Client: What chemical problem does this site pose? The target is an ArnR1-like winged helix-turn-helix domain-containing protein from unclassified Candidatus Bathyarchaeota, and the binder is a nanobody.

Target sequence: MREDIPISERVLQTLHNLCATAPDLARRSEELARFLQLDMAEVERILEEYGCEGYVECYTNAEGGKRFYLTGKGIIKVCALFT

Starting nanobody: QVQLVESGGGLVQAGGSLRLSCAASGSTSGIDVLGWYRQAPGKERELVAAIIVANNELYYADSVKGRFTISRDNAKNTVYLQMNSLKPEDTAVYYCAAFDLGLYRAYWGQGTQVTVSS

Folding the sequences together gives this model.
Amino acid sequence: MREDIPISERVLQTLHNLCATAPDLARRSEELARFLQLDMAEVERILEEYGCEGYVECYTNAEGGKRFYLTGKGIIKVCALFT
Amino acid sequence: QVQLVESGGGLVQAGGSLRLSCAASGSTSGIDVLGWYRQAPGKERELVAAIIVANNELYYADSVKGRFTISRDNAKNTVYLQMNSLKPEDTAVYYCAAFDLGLYRAYWGQGTQVTVSS
């Protein structure tokens, strides 16, 4: 993981690294915040922003918990980190 | 390690067509994204088209939608870019790219020049 990139892009990179690329593989904001060592509220704001742009989607499981995963558009966005 | 070799570039008149090919060799099992990028002089490299390997979902830059088609032939380990209705603004070096996001690696070809004359 590249820790010199902007925090918002580190969130996308982390979703990919945790294989959160489908509804069944979606990850909770608490888990992402723990991995990134960030406030959960900050991570949720970033995820909401990316959701508006179509890079991330929210999935609610049968127990009502919110989980997040990268869309295909989000995967392409992560590729930009290598240019 | 993945090696990528582009071919099919050249000089073409506006309105014409070209088909680029990108032959991949080496270990491709971890590649998540295959794509074509281009860079015109004085500009940043930009995405032209991409395929998400896991589900074959396709993405295109708005500037090429309806004119360019990305495809792949898994048996030949080859990615194609069919470019139709070419315009002078499509003039650029076109690069094939393969991305292994799990290893944080991008593999790039050497580039092939496409020049569209009016």

Consultant: The binder has to cover a largely helical, nonpolar patch, made of target Ile75, Ile76, Val78, Cys79 and Phe82, while accommodating polar Gln13, His16 and Asn17 beside it. Both chains are numbered sequentially, without an antibody scheme. All structures and effects on binding here are computed, not measured.

Client: What does Tyr59Glu + Phe99Ile + Leu101Phe do to the binder?

Consultant: Predicted affinity decreases sharply. In the starting design, Tyr59 in CDR2 lies against target Gly72, Lys73 and Ile76, hydrogen bonding to the Lys73 backbone. In CDR3, Phe99 covers target Cys79 and Phe82, and Leu101 meets His16, Val78, Cys79 and Phe82. The mutant has no reliable placement, and no single replacement can be blamed.

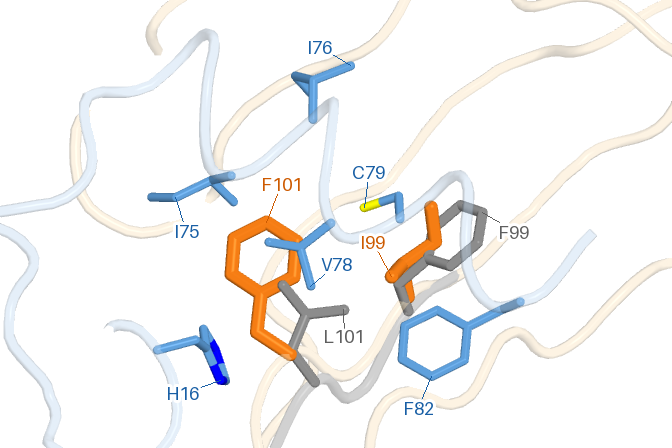
Leu101Phe and Phe99Ile are laid onto the earlier pose near target His16, Val78, Cys79 and Phe82, with old side chains gray, new ones orange and target residues blue. The close-ups each come from a single predicted structure, whose polar contacts are dashed; a bond that most other predictions lack is treated as absent in the text.

Client: What about Gly102Thr in CDR3?

Consultant: Predicted affinity is essentially unchanged. Glycine grazes target His16, threonine grazes His16 and Asn17, and binder Tyr104 loses its packing against Asn17. The added hydroxyl finds no steady partner in this pose, and the starting design remains the current lead.

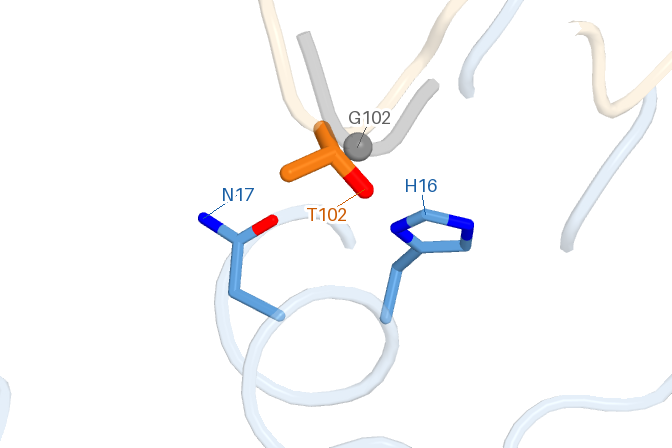
Gly102Thr is shown with target His16 and Asn17.

Client: And Phe99Tyr + Tyr104Glu + Arg105Met, all in CDR3?

Consultant: Predicted affinity decreases. Besides altering Phe99, this removes Tyr104, which touches target Met1, Gln13, Asn17 and Phe82 and hydrogen bonds to Asn17. Arg105 only brushes Phe82. Polar groups near that ring could be costly, but the mutant's pose is too uncertain to say.

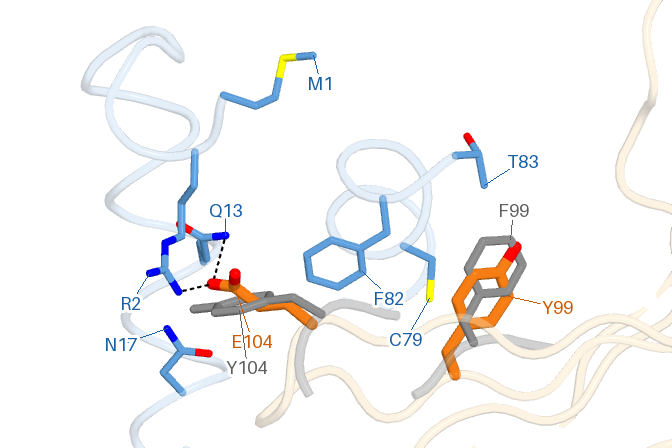
Tyr104Glu and Phe99Tyr appear with target Gln13, Asn17, Cys79 and Phe82.

Client: How does Ala106Val fare?

Consultant: It leaves predicted affinity about level. Either side chain at this CDR3 position rests against target Phe82, and binder Phe99 picks up contact with Thr83. There seems to be room for valine, without a clear benefit.

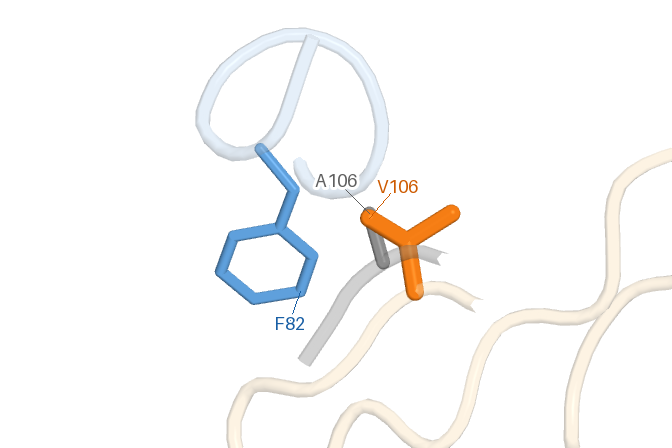
Ala106Val is shown beside target Phe82.

Client: What happens with Tyr104Leu?

Consultant: Predicted affinity holds steady. Leucine keeps target Gln13 and Phe82, exchanges Met1 for Arg2, and loses Asn17, hydrogen bond included. Binder framework residue Tyr37 gains contact with Thr83. Neither the ring nor its hydroxyl appears essential here.

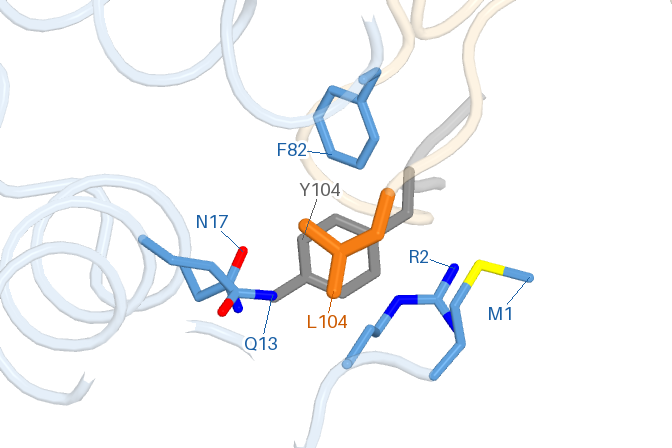
Tyr104Leu appears with target Met1, Arg2, Gln13, Asn17 and Phe82.

Client: And Asn56Asp in CDR2?

Consultant: There is no real change in predicted affinity. Neither residue touches the target consistently, so the charge probably faces solvent. Elsewhere, binder Ile52 gains target Gly72, while Tyr104 stops packing against Asn17.

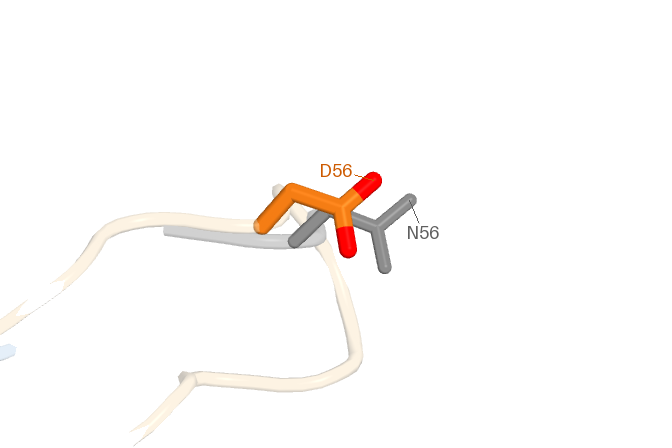
Asn56Asp is shown with no target residue close enough to draw.

Client: What about Asp32Thr + Leu34Met + Tyr104Phe?

Consultant: This mutant's predicted affinity decreases. In CDR1, Asp32 only skims target His16 and Leu34 has no lasting contact. Phenylalanine at 104 cannot hydrogen bond to Asn17, but leucine's tolerance there points suspicion toward CDR1. Without a dependable pose, that remains a guess.

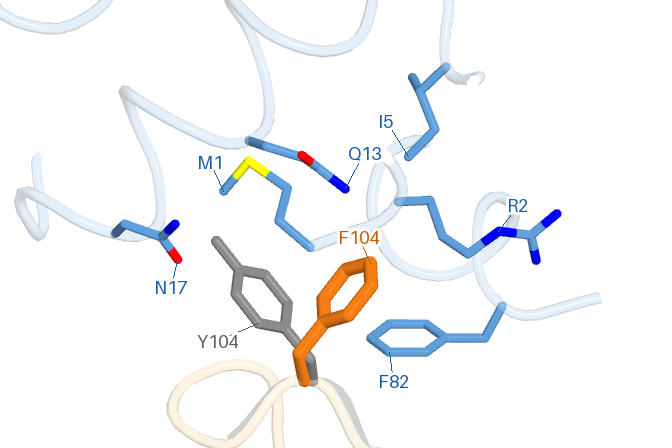
Tyr104Phe appears with target Met1, Gln13, Asn17 and Phe82.

Client: What does Phe99His do?

Consultant: Predicted affinity decreases steeply. Phenylalanine offers a nonpolar face to target Cys79 and Phe82, whereas the histidine mutant cannot be placed with confidence. Burying imidazole nitrogens without hydrogen-bond partners is a plausible cost.

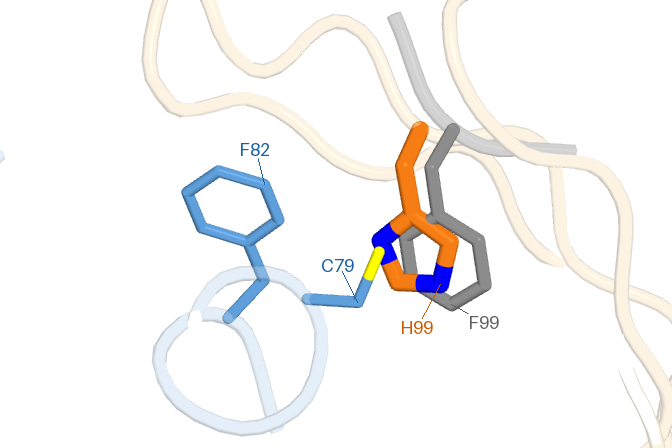
Phe99His is shown with target Cys79 and Phe82.

Client: And Val33Thr in CDR1?

Consultant: It brings a large decrease in predicted affinity. Valine sits against target Ile76 and Cys79, and the mutant yields no trustworthy pose. Threonine has nearly the same shape but swaps a methyl for a hydroxyl, suggesting that this spot needs to stay nonpolar.

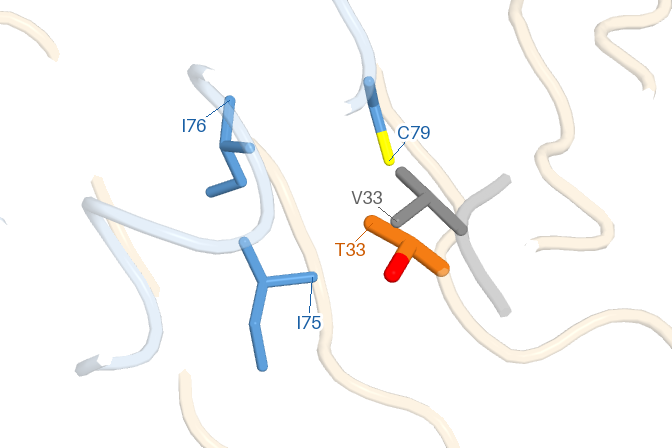
Val33Thr appears with target Ile75, Ile76 and Cys79.

Client: How about Asp32Pro?

Consultant: Predicted affinity decreases greatly, and the binding position becomes uncertain. Aspartate's faint contact with target His16 hardly explains that. Proline restricts the backbone and removes an amide hydrogen, so it may distort CDR1 next to Val33.

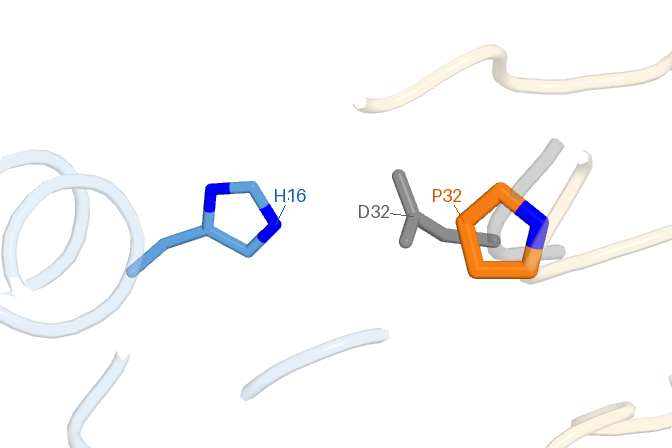
Asp32Pro is laid onto the earlier pose beside target His16.

Client: What comes of Tyr104Met?

Consultant: Predicted affinity stays much the same. Methionine retains target Gln13 and Phe82 while giving up Met1 and Asn17. As with leucine, a nonpolar side chain of moderate size seems sufficient.

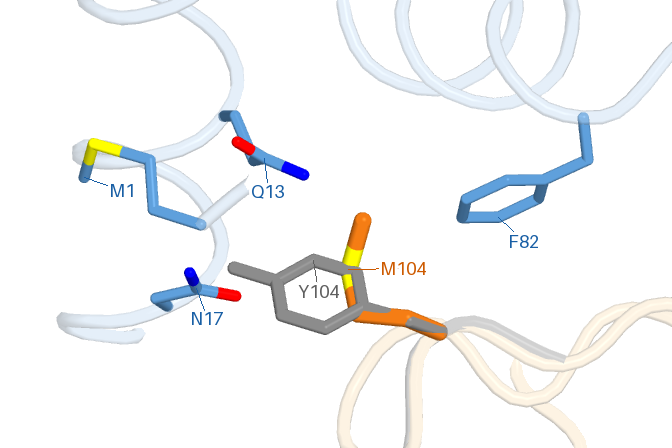
Tyr104Met is shown with target Met1, Gln13, Asn17 and Phe82.

Client: And Leu101Ile?

Consultant: Predicted affinity barely moves. Isoleucine meets the same target residues, His16, Val78, Cys79 and Phe82, so either isomer appears to fit. Binder Tyr104 loses its Met1 contact and its hydrogen bond to Asn17. The starting design is still the current lead.

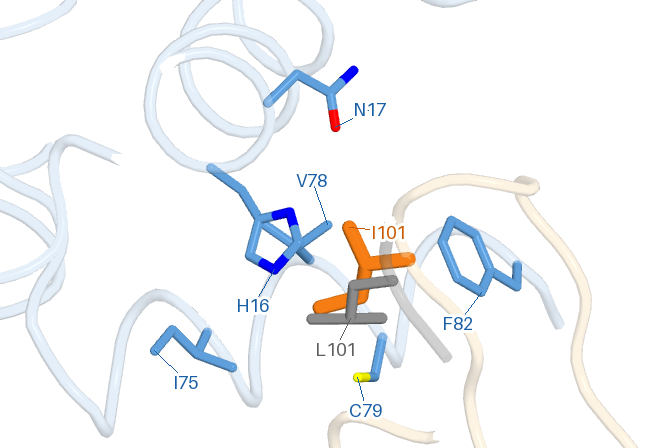
Leu101Ile appears with target His16, Val78, Cys79 and Phe82.

Client: What does Phe99Ile do alone?

Consultant: Predicted affinity increases, and this becomes the current lead. Isoleucine still covers target Cys79 and Phe82, but its surroundings change. Binder Asp32 now lies against His16 and hydrogen bonds to it, and Tyr37 bonds to the Cys79 backbone. Tyr59 lets go of Gly72 and Lys73.

A smaller side chain that remains nonpolar, unlike histidine, may let the nanobody settle differently. The earlier loss with this replacement therefore probably involved Tyr59Glu, Leu101Phe or the combination.

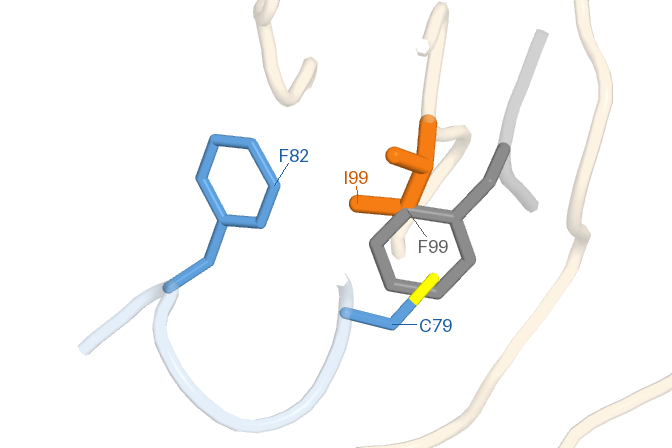
Phe99Ile is shown with target Cys79 and Phe82.

Client: From there, what about Ile99Phe + Gly102Ala + Tyr104Phe?

Consultant: Predicted affinity decreases. In the current lead, the Gly102 backbone hydrogen bonds to target Gln13, while Tyr104 touches Ile5, Val78 and Phe82 and bonds to Glu9. Both bonds disappear: alanine merely brushes Asn17, and Phe104 meets Met1, Gln13 and Phe82.

Phe99 still covers Cys79 and Phe82, but binder Tyr37 and Arg45 lose their bonds to the backbones of target Cys79 and Thr83. Restoring the ring at 99 may undo the new seating, though this mutant cannot isolate that. Ile99 stays.

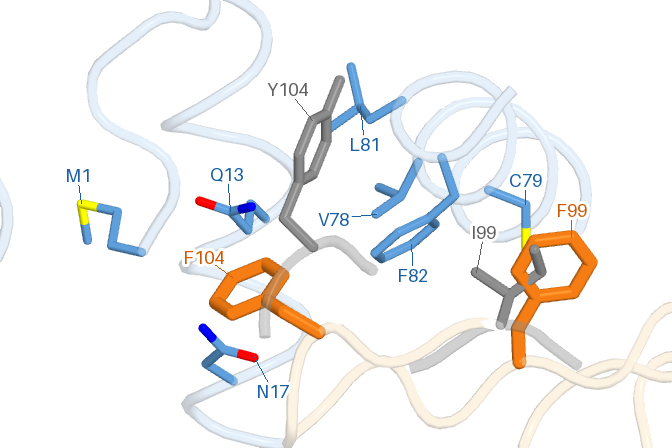
Tyr104Phe and Ile99Phe appear with target Met1, Gln13, Cys79 and Phe82.

Client: And Ala54Arg + Tyr104Leu + Ala106Val?

Consultant: Predicted affinity increases, so all three join Ile99 in the current lead. In CDR2, arginine reaches target Thr21, where alanine had no steady contact. Leu104 touches Ile5 and Gln13, giving up Val78, Phe82 and the Glu9 bond. Val106 keeps alanine's contact with Phe82.

Arginine's reach is a tempting explanation, since the other two were neutral alone. However, those comparisons had Phe99 in place, so the credit stays with the combination.

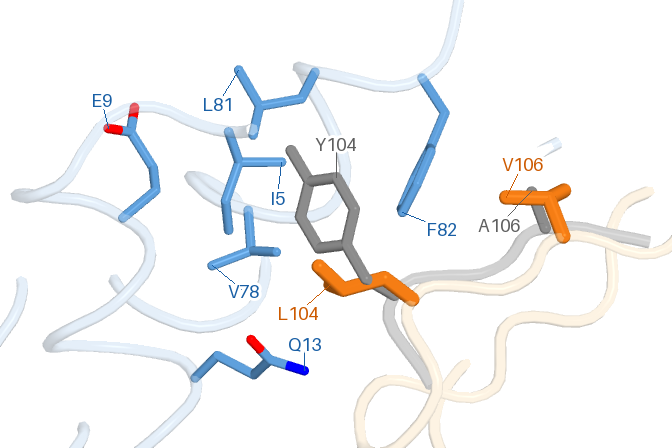
Tyr104Leu and Ala106Val are shown with target Ile5, Glu9, Gln13 and Phe82.

Client: What does Gly102Thr do in this background?

Consultant: Here predicted affinity increases, and the mutant becomes the current lead. Threonine preserves the backbone hydrogen bond to target Gln13 and adds one to His16. It only grazed His16 in the starting background, so the intervening replacements probably position the loop where the hydroxyl has a partner.

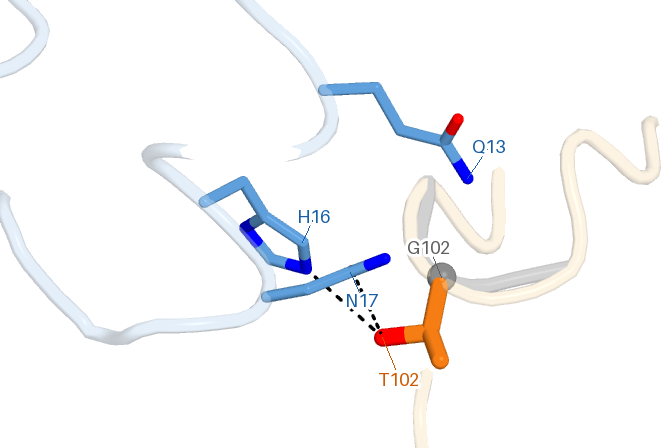
Gly102Thr appears with target Gln13, His16 and Asn17.

Client: And Val33Trp?

Consultant: Predicted affinity decreases drastically. Valine contacts target Cys79 in the current lead, and tryptophan leaves no credible pose. The indole is probably too bulky. Together with the threonine result, this suggests a position that is strict about both size and polarity.

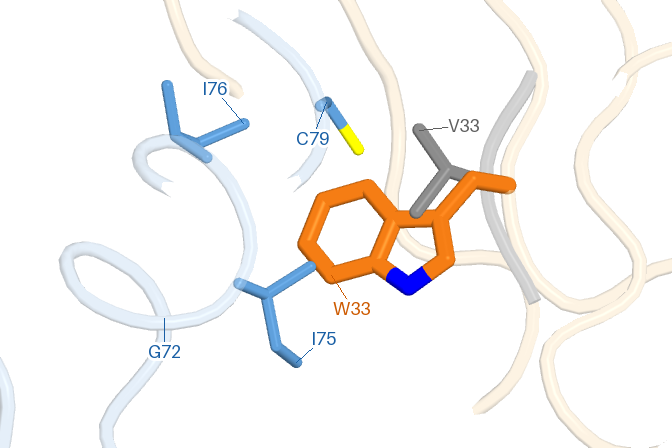
Val33Trp is laid onto the earlier pose near target Ile75, Ile76 and Cys79.

Client: Which design comes out best overall?

Consultant: The one carrying Ala54Arg + Phe99Ile + Gly102Thr + Tyr104Leu + Ala106Val. Its predicted affinity is far above that of the starting design, and its interface is modelled with confidence.

Final nanobody: QVQLVESGGGLVQAGGSLRLSCAASGSTSGIDVLGWYRQAPGKERELVAAIIVRNNELYYADSVKGRFTISRDNAKNTVYLQMNSLKPEDTAVYYCAAIDLTLLRVYWGQGTQVTVSS

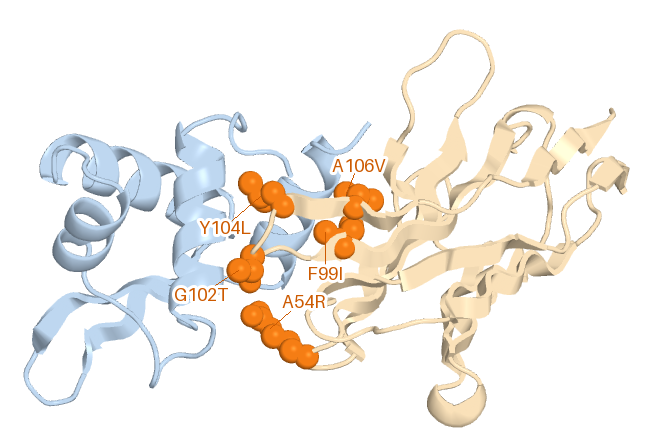
The whole final complex is shown with the target pale blue, the binder pale orange and the side chains that differ from the start as orange spheres.

Client: So what does this target want from a binder?

Consultant: The predictions favor compact, nonpolar side chains over target Cys79 and Phe82: binder Val33 against the cysteine, Ile99 across both, and valine or alanine at 106 by the ring. Binder Leu101 covers target His16, Ile75 and Val78, with isoleucine tolerated in the starting background. Binder Ile52 meets target Gly72 and Ile75, and Leu47 and Tyr59 cover Ile76. The framework also contributes, with Tyr37 and Trp108 against Phe82, and Tyr37 and Arg45 bonding to the target backbone.

At the polar edge, they favor a small hydrogen-bonding residue, Thr102, facing target His16, provided the loop is suitably placed, with the backbone at 101 and 102 bonding to Gln13. Position 104 accepts several largely nonpolar side chains, and Arg54 offers reach to target Thr21, though its separate value is unknown.

They disfavor histidine at binder position 99, a hydroxyl or a bulky ring at 33, and proline at 32.